The target was a bacterial DUF3791 domain-containing protein.

Target sequence: MNLEILSFITFCVGNLADTLKMSAGKVYGLLRSSGILTEYLIPGYDVLHTFSKEYIVEDLIQYMKEKGLLA

Starting antibody Fv, numbered sequentially along each chain: VH: QVQLQESGPGLVKPSQTLSLTCSFSGFSDDGDIYGIGWIRQPSGKGLEWLAHIFDDGKTFYNPSLKSRLTISKDTSKNQVSLKITSVTAADTAVYFCARVKLMSRALDSWGQGTLVTVSS VL: DIQMTQSTSSLSASVGDRVTITCRASQSIYKFLNWYQQKPGKAVKLLIYWVDFLYSGVPSRFSGSGSGTDYTLTISSLQQEDFATYFCQQAFGLSTTFGQGTKLEIK

Predicted structure:
């Protein structure tokens, strides 16, 4: 519901999709099913949105690897 | 291997500024985003978080102490410093630095700590 | 500011016991909860991060659980080396706080 958080999620999904060469829909699905969306991005917004694109994308890729979502 | 070492003055007089340095090494490039945090522990008491600084310079402070704290990094060295102004006896503690991972904000490697005593 | 309460400051147990240490947050911390072990004269060690992820090198007898405001650390079969003080840490939002610690002592 919060527009700033929704915008941040959209930003993260779009940049991950570009970096990983995956569709935005698949990226969103992976983030939601793994809990990264609901237990990390949304609750962590106050901290995470302060970081640059490059840092937050790198952080999310590593977290996805730790969750076994990427090879 | 990650290593962290605190360096400080040992003894500081009230009203002075306490300066601490964390020297660190062994951070591998694993793609994770890390920072350095400062934590203190008064004798026989619990842990109190003071501040974090991340690789890109972003800083976070304990709000109850923020007006007295400054955390900074020396980009020419693997060092992070913490300054605490206007110290009192309540600032007497063991001071730790530790590596903080952005994702969990867990402190996954700690120094051994350095005792700082504030005394006249 | 989010307060973390470890309702038991000291707990006595014997080698082989199953031990549970609890931690309560003053508001939901969305599973941003880490556990630490501290022994005198030793560096503080991370045990578990993000509620239930076991940190590298930590024995599998350690586990974590919880959500919302209520979290637990469990040691399934207590060993001699596990006598220490245990702290929880909330890492939600811009600041972080620790519980006051639970000292685990030999019965």
């Amino acid at each position: 519901m919060n527009l700033e958080i929704l915008s941040f999620i959209t930003f993260c999904v779009g940049n991950l999709a570009d970096t990983l060469k995956m569709s935005a829909g698949k990226v969103y699905g992976l983030l939601r099913s793994s809990g990264i969306l609901t237990e990390y991005l949304i609750p962590g917004y106050d901290v995470l949105h302060t970081f640059s694109k490059e840092y937050i994308v790198e952080d999310l890729i590593q977290y996805m690897k730790e969750k076994g979502l990427l090879a | 291997q990650v290593q962290l070492q605190e360096s400080g003055p040992g003894l500081v007089k009230p009203s002075q500024t306490l300066s601490l340095t964390c020297s660190f090494s062994g951070f591998s490039d694993d793609g994770d985003i890390y920072g350095i945090g400062w934590i203190r522990q008064p004798s026989g008491k619990g842990l109190e978080w003071l501040a974090h600084i991340f690789d890109d310079g972003k800083t976070f402070y304990n709000p109850s102490l923020k007006s007295r704290l400054t955390i900074s990094k020396d980009t020419s060295k693997n060092q992070v410093s913490l300054k605490i102004t206007s110290v009192t006896a309540a600032d007497t503690a063991v001071y730790f630095c530790a590596r903080v991972k952005l994702m969990s904000r867990a402190l996954d490697s700690w120094g051994q700590g350095t005792l700082v005593t504030v005394s006249s | 500011d989010i307060q973390m309460t470890q309702s038991t400051s000291s707990l006595s147990a014997s080698v082989g016991d199953r031990v549970t240490i609890t931690c309560r947050a003053s508001q939901s911390i969305y599973k941003f909860l880490n556990w630490y072990q501290q022994k005198p004269g030793k560096a503080v060690k991370l045990l578990i991060y993000w509620v239930d992820f076991l940190y590298s090198g930590v024995p599998s007898r350690f586990s974590g659980s919880g959500s919302g405001t209520d979290y637990t650390l469990t040691i399934s079969s207590l060993q001699q080396e596990d006598f220490a003080t245990y702290f929880c840490q909330q890492a939600f939002g811009l600041s972080t706080t620790f519980g006051q610690g639970t000292k685990l002592e030999i019965k």

All structures and effects on binding described here were computed rather than measured.

The predicted binding outcome for VH M103P, with the starting design as the point of comparison, was a loss. In CDR-H3, Met103 had rested against target Tyr40 and Tyr63. Proline kept Tyr63 and picked up Gln62 but no longer reached Tyr40. The antibody also shifted, and VH Lys58 lost its hydrogen bond to the backbone of target Thr50 while VH Arg105 left target Val47. A long, flexible side chain seemed better suited to spanning the two tyrosines. The starting design remained the running best.

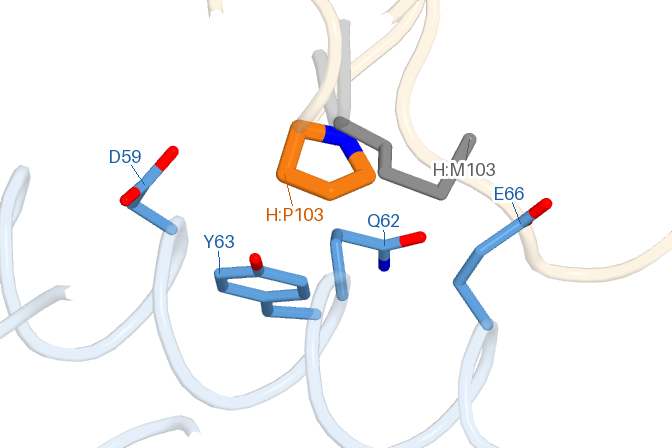
VH M103P with the old binder laid onto the new pose, showing the old side chain in gray, the new one in orange, and target Asp59, Gln62, Tyr63 and Glu66 in blue. Only one of the repeated predictions is pictured each time, with dashes for its possible hydrogen bonds; the text goes by what most predictions agree on, which may be fewer bonds.

If VL K31T was made, binding was predicted to be much poorer. Lys31 in CDR-L1 had only grazed target Glu39, yet the threonine mutant could not be placed reliably on the target. Lysine's positive charge may have helped near that acidic residue, though so light a contact did not explain the size of the loss.

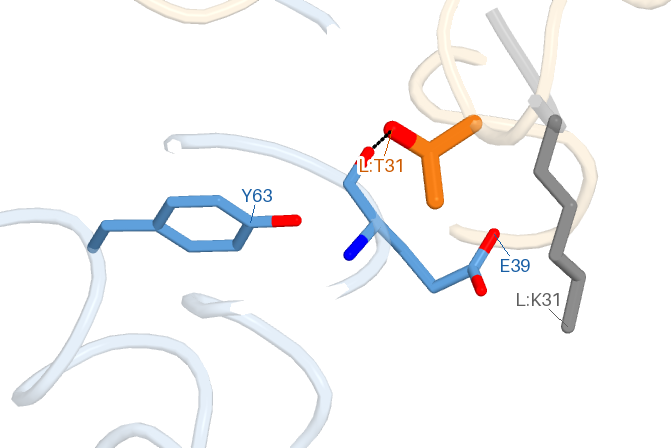
VL K31T with target Glu39 and Tyr63.

With VH R105P applied, modelled binding was sharply reduced. Arg105 in CDR-H3 had lain against target Val47, and no dependable complex emerged with proline. The change removed a long, charged side chain and restricted the loop's backbone, either of which could have mattered.

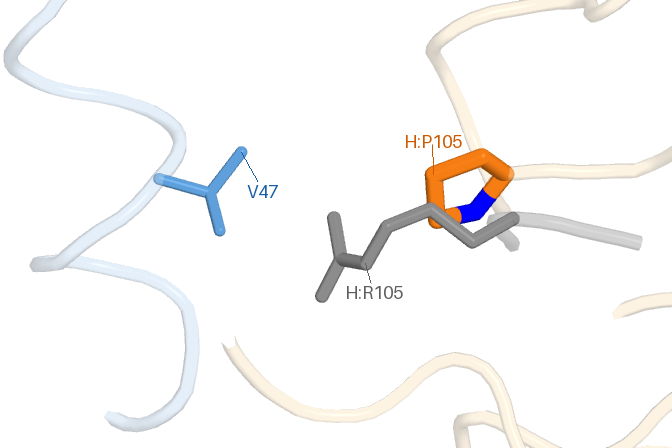
VH R105P with target Val47.

For the VH F54M mutant, binding was expected to be far weaker than the running best's. Phe54 in CDR-H2 had packed against target Phe51, whereas methionine left the binding arrangement uncertain. Both side chains are hydrophobic, which suggested that this site depended on the flat, rigid shape of the ring.

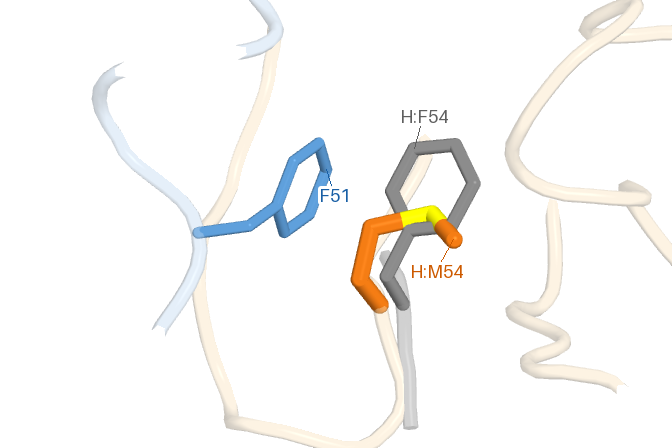
VH F54M with target Phe51.

VL K31Y, within CDR-L1, strongly disfavored binding in the prediction. A bulky, neutral ring replaced the lysine that had brushed target Glu39, and the resulting complex was too uncertain to read new contacts from. Threonine and tyrosine differ greatly in size, so their shared lack of a flexible, positively charged side chain was a plausible common cause.

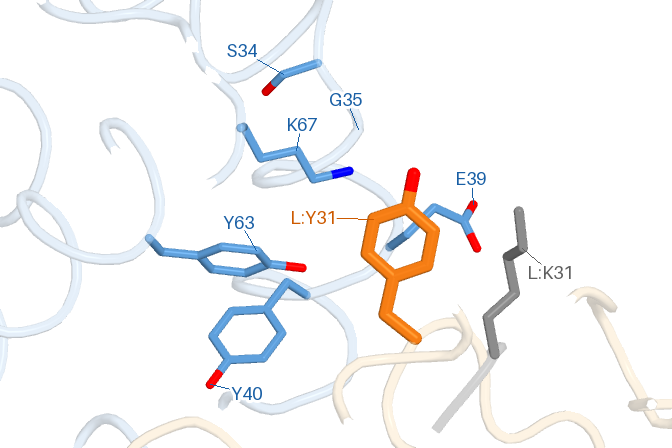
VL K31Y with target residues including Glu39, Tyr40, Tyr63 and Lys67.

Against the running best, the computed outcome for VH G31S was a wash. Gly31 in CDR-H1 had been just within reach of target Glu58 and Gln62. Serine formed a hydrogen bond to Gln62, and nearby VH Ile33 gained contact with Glu58. A hydrogen bond at the edge of an interface often merely replaces one to water, which may have been the case here. Glycine was retained.

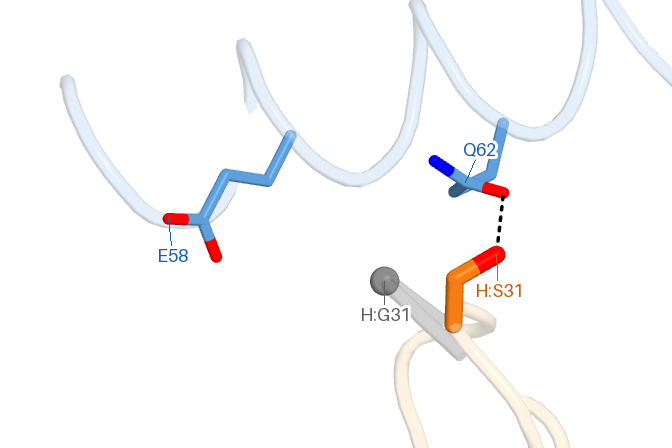
VH G31S with target Glu58 and Gln62.

If VH M103A was made, binding was expected to be poorer. Alanine touched target Gln62 but gave up both of methionine's partners, Tyr40 and Tyr63. As the antibody moved, VH Asp56 gained a hydrogen bond to target Tyr55 but left Phe51, VH Phe60 left target Val47, and VH Asp32 came near the like charge of target Glu58. As with proline, the shorter side chain appeared unable to hold the original arrangement.

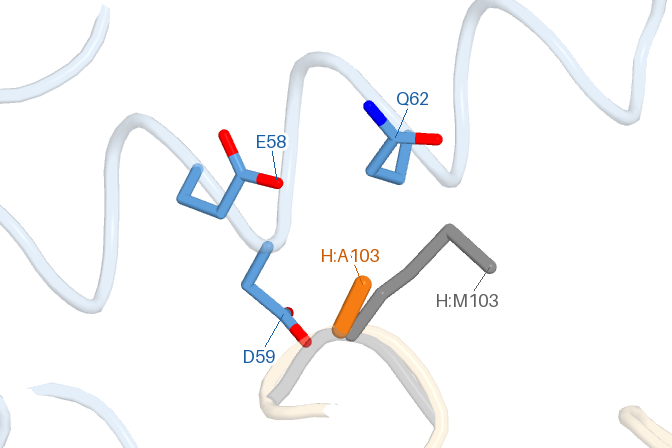
VH M103A with target Glu58, Asp59 and Gln62, the old binder laid onto the new pose.

With VH R105N applied, predicted binding fell steeply. Asparagine replaced the arginine that had leaned on target Val47, and the antibody no longer had a well-defined placement. Asparagine lacks proline's backbone restriction, so the two losses together pointed toward a need for the arginine side chain itself.

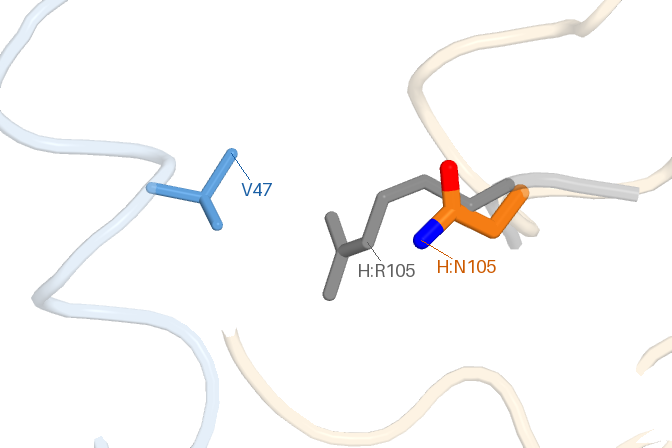
VH R105N with target Val47.

For VH G31R, expected binding was on par with the running best's. Where glycine had skimmed target Glu58 and Gln62, arginine packed against Gln62 but brought its positive charge close to target Lys65. The added contact and the repulsion may have cancelled, or this position may simply have mattered little. The change was not kept.

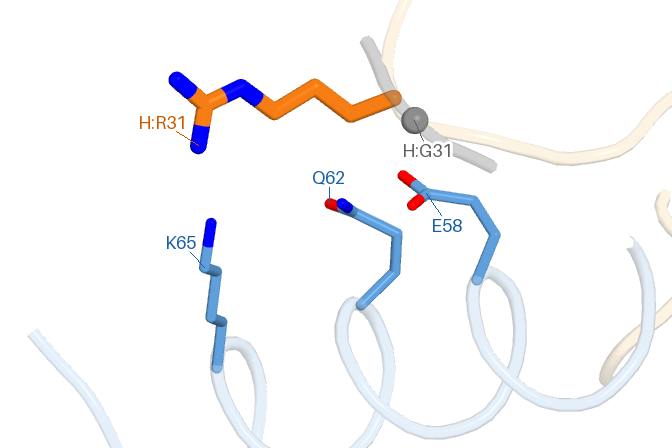
VH G31R with target Glu58, Gln62 and Lys65.

VH D56E, within CDR-H2, was predicted to favor binding, and this mutant became the running best. Aspartate had packed against target Phe51 and Tyr55. Glutamate kept both contacts, hydrogen-bonded to the side chain and backbone of target Ser52, and added a backbone hydrogen bond with Tyr55. Its extra methylene probably let the same acidic group reach partners that aspartate could not. Elsewhere, VH Asp55 met target Tyr55 and VH Met103 met target Gln62, while the salt bridge between VH Lys101 and target Glu66 was lost.

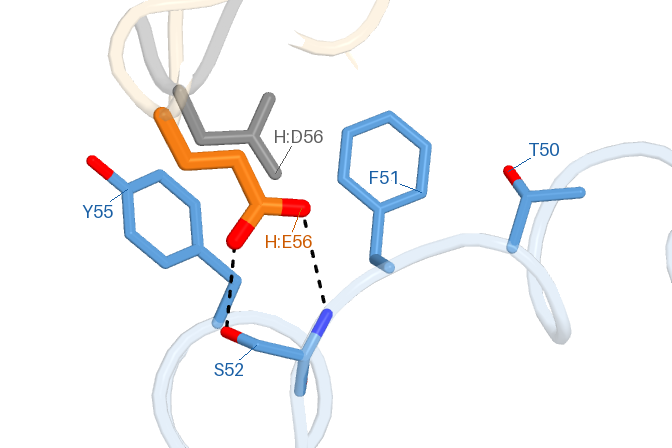
VH D56E with target Thr50, Phe51, Ser52 and Tyr55.

The modelled outcome for VL A91Y, compared with the new running best, was a loss. Neither residue at this CDR-L3 position made lasting contact with the target, so the larger ring presumably acted by displacing its neighbors. The VH Lys101 salt bridge returned and VL Phe32 reached target Gly44. However, VH Glu56 lost its backbone hydrogen bond with target Tyr55, and VH Leu102 and Met103 parted from target Asp59 and Gln62, respectively.

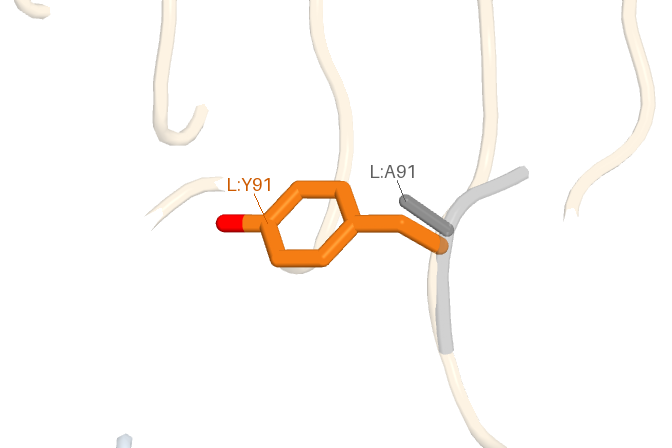
VL A91Y, with no target residue close enough to be drawn.

If VH S104T was made, binding was predicted to be better, and the change joined VH D56E in the running best. Neither serine nor threonine engaged the target consistently, so the contacts did not explain the gain. One possibility was that the branched side chain steadied CDR-H3 between Met103 and Arg105.

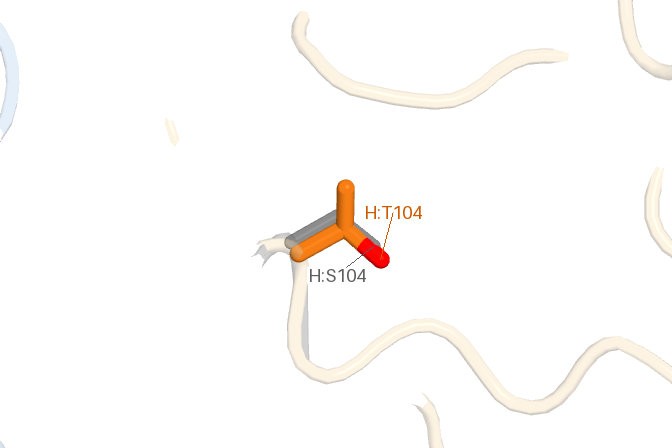
VH S104T, with no target residue within drawing range.

With VL F32D applied, computed binding was greatly reduced. Phe32 in CDR-L1 had sat against target Tyr40, and the aspartate mutant yielded no trustworthy complex. The likely costs were the loss of aromatic packing and the arrival of a negative charge in the neighborhood of target Glu39.

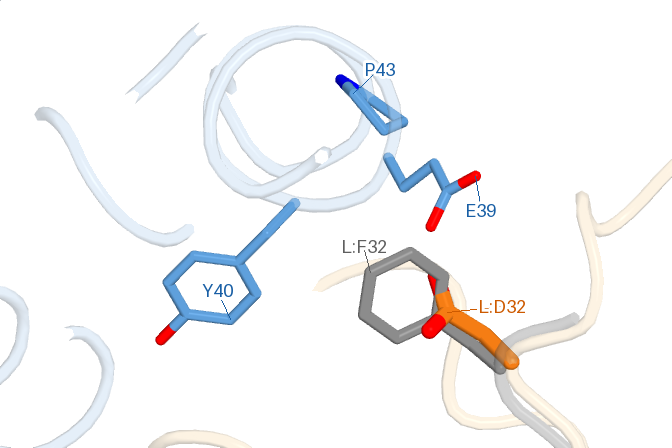
VL F32D laid onto the earlier design's pose, with target Glu39, Tyr40 and Pro43.

For the VH D32S mutant, binding was expected to be about level with the running best's. Asp32 in CDR-H1 had packed against target Gln62 while lying near the like charge of Glu66. Serine made only glancing contact with either, so any relief from repulsion may have been offset by lost packing. Aspartate stayed.

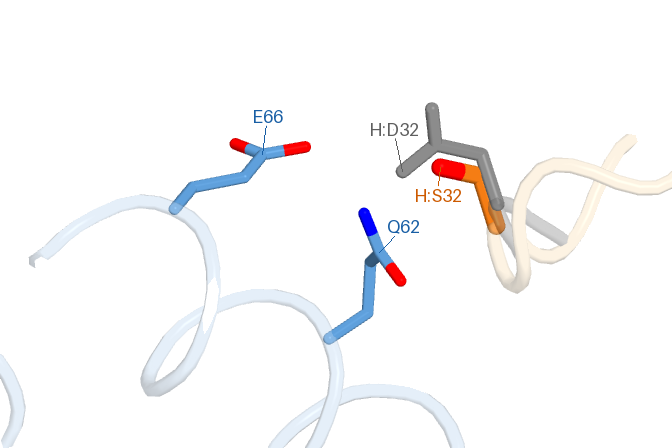
VH D32S with target Gln62 and Glu66.

VH Y34H, within CDR-H1, disfavored binding in the model. Neither ring held a persistent contact with the target, but with histidine VH Asp32 came away from target Gln62 and VH Ile33 from target Glu58. Tyrosine may have supported the loop so that these neighbors could reach the target helix, and it was retained.

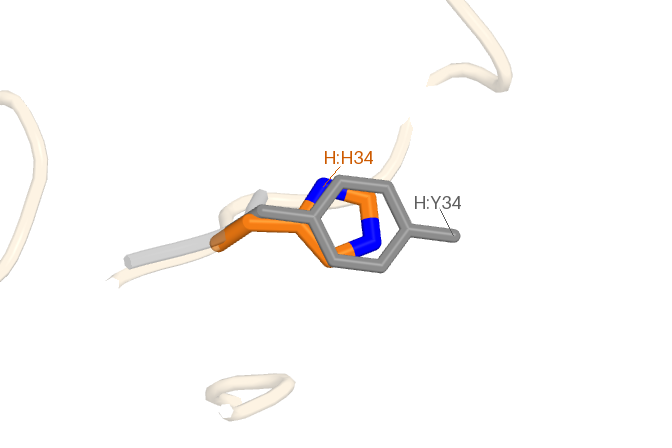
VH Y34H, with no target residue near enough to appear.

The predicted outcome for VL F92M, relative to the running best, was a gain, and it was carried forward with VH D56E and S104T. At this CDR-L3 position, phenylalanine and methionine both packed against target Pro43. The flexible methionine may have fitted the proline ring more closely, although the unchanged contacts left the reason open.

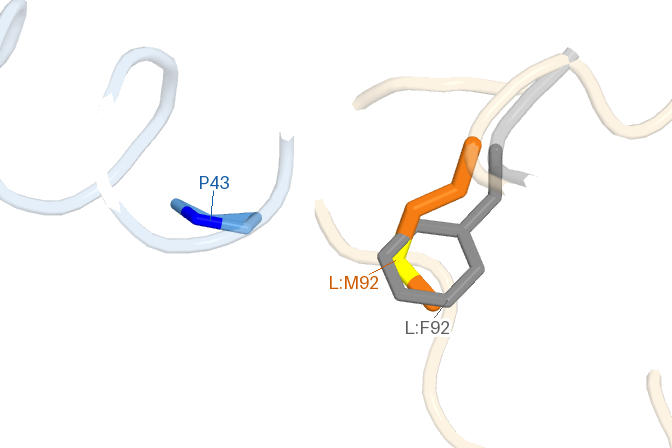
VL F92M with target Pro43.

If VH R105K was made, binding was expected to be far poorer. Arginine had packed against target Val47, which lysine scarcely reached. Positive charge alone was therefore not enough. Taken with the proline and asparagine mutants, this suggested a role for arginine's reach or its broad, flat guanidinium group.

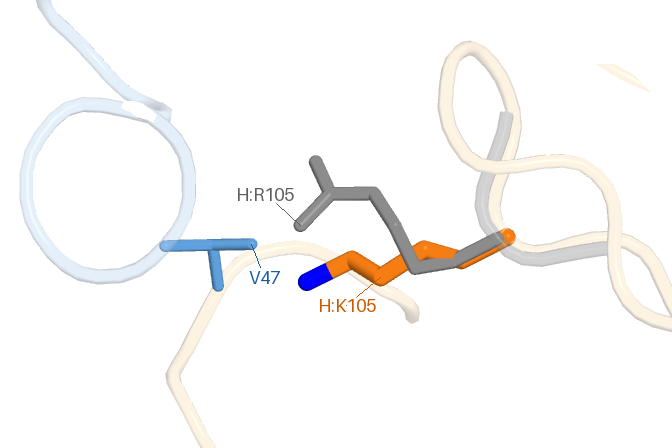
VH R105K with target Val47.

With VH G35P applied, predicted binding was reduced. This CDR-H1 position had no sustained target contact before or after, but the antibody settled differently. VH Met103 gained packing with target Leu48 and Ile56 and a backbone hydrogen bond with Asp59, and VH Asp32 moved away from target Glu66. In exchange, VH Ile33 lost target Asp59 and VH Glu56 lost target Phe51. Replacing flexible glycine with rigid proline probably distorted the loop at a cost the new contacts did not repay.

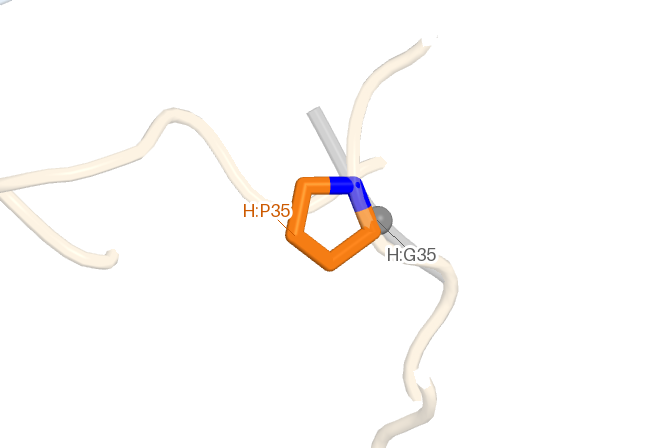
VH G35P with the old binder laid onto the new pose and no target residue close enough to be drawn.

The overall best design carried VH D56E, VH S104T and VL F92M. It was predicted to bind far better than the starting design, and its interface was modelled with confidence.

Final sequence: VH: QVQLQESGPGLVKPSQTLSLTCSFSGFSDDGDIYGIGWIRQPSGKGLEWLAHIFDEGKTFYNPSLKSRLTISKDTSKNQVSLKITSVTAADTAVYFCARVKLMTRALDSWGQGTLVTVSS VL: DIQMTQSTSSLSASVGDRVTITCRASQSIYKFLNWYQQKPGKAVKLLIYWVDFLYSGVPSRFSGSGSGTDYTLTISSLQQEDFATYFCQQAMGLSTTFGQGTKLEIK

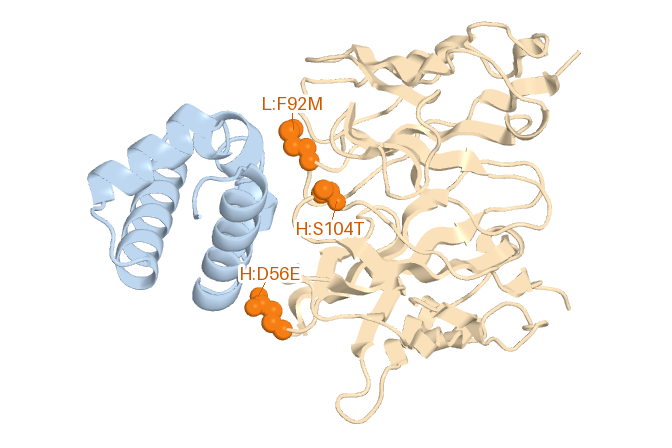
The whole final complex, with the target in pale blue, the binder in pale orange and the side chains that differ from the start as orange spheres.

Overall, the predictions favored a binder that covered two largely hydrophobic patches on this target. Around target Val47, Phe51 and Tyr55, they preferred an aromatic ring at VH 54, arginine at VH 105, and glutamate at VH 56, long enough to hydrogen-bond to target Ser52. Around target Tyr40, Pro43 and Tyr63, they preferred a long hydrophobic side chain at VH 103, an aromatic ring at VL 32 and methionine at VL 92. They also called for lysine at VL 31, which in the final complex lay against target Glu39 and hydrogen-bonded to Tyr63. VH Ile33, Lys58, Phe60 and Leu102 and VL Tyr30, Trp50 and Leu94 added packing, but were never varied.

Behind the contact surface, the predictions favored threonine at VH 104, tyrosine at VH 34, glycine at VH 35 and the small alanine at VL 91, while the changes tried at VH 31 and 32 made little difference. They argued against shortening VH Met103, removing the ring of VH Phe54 or VL Phe32, and replacing VL Lys31 or VH Arg105, the latter even with another positive residue.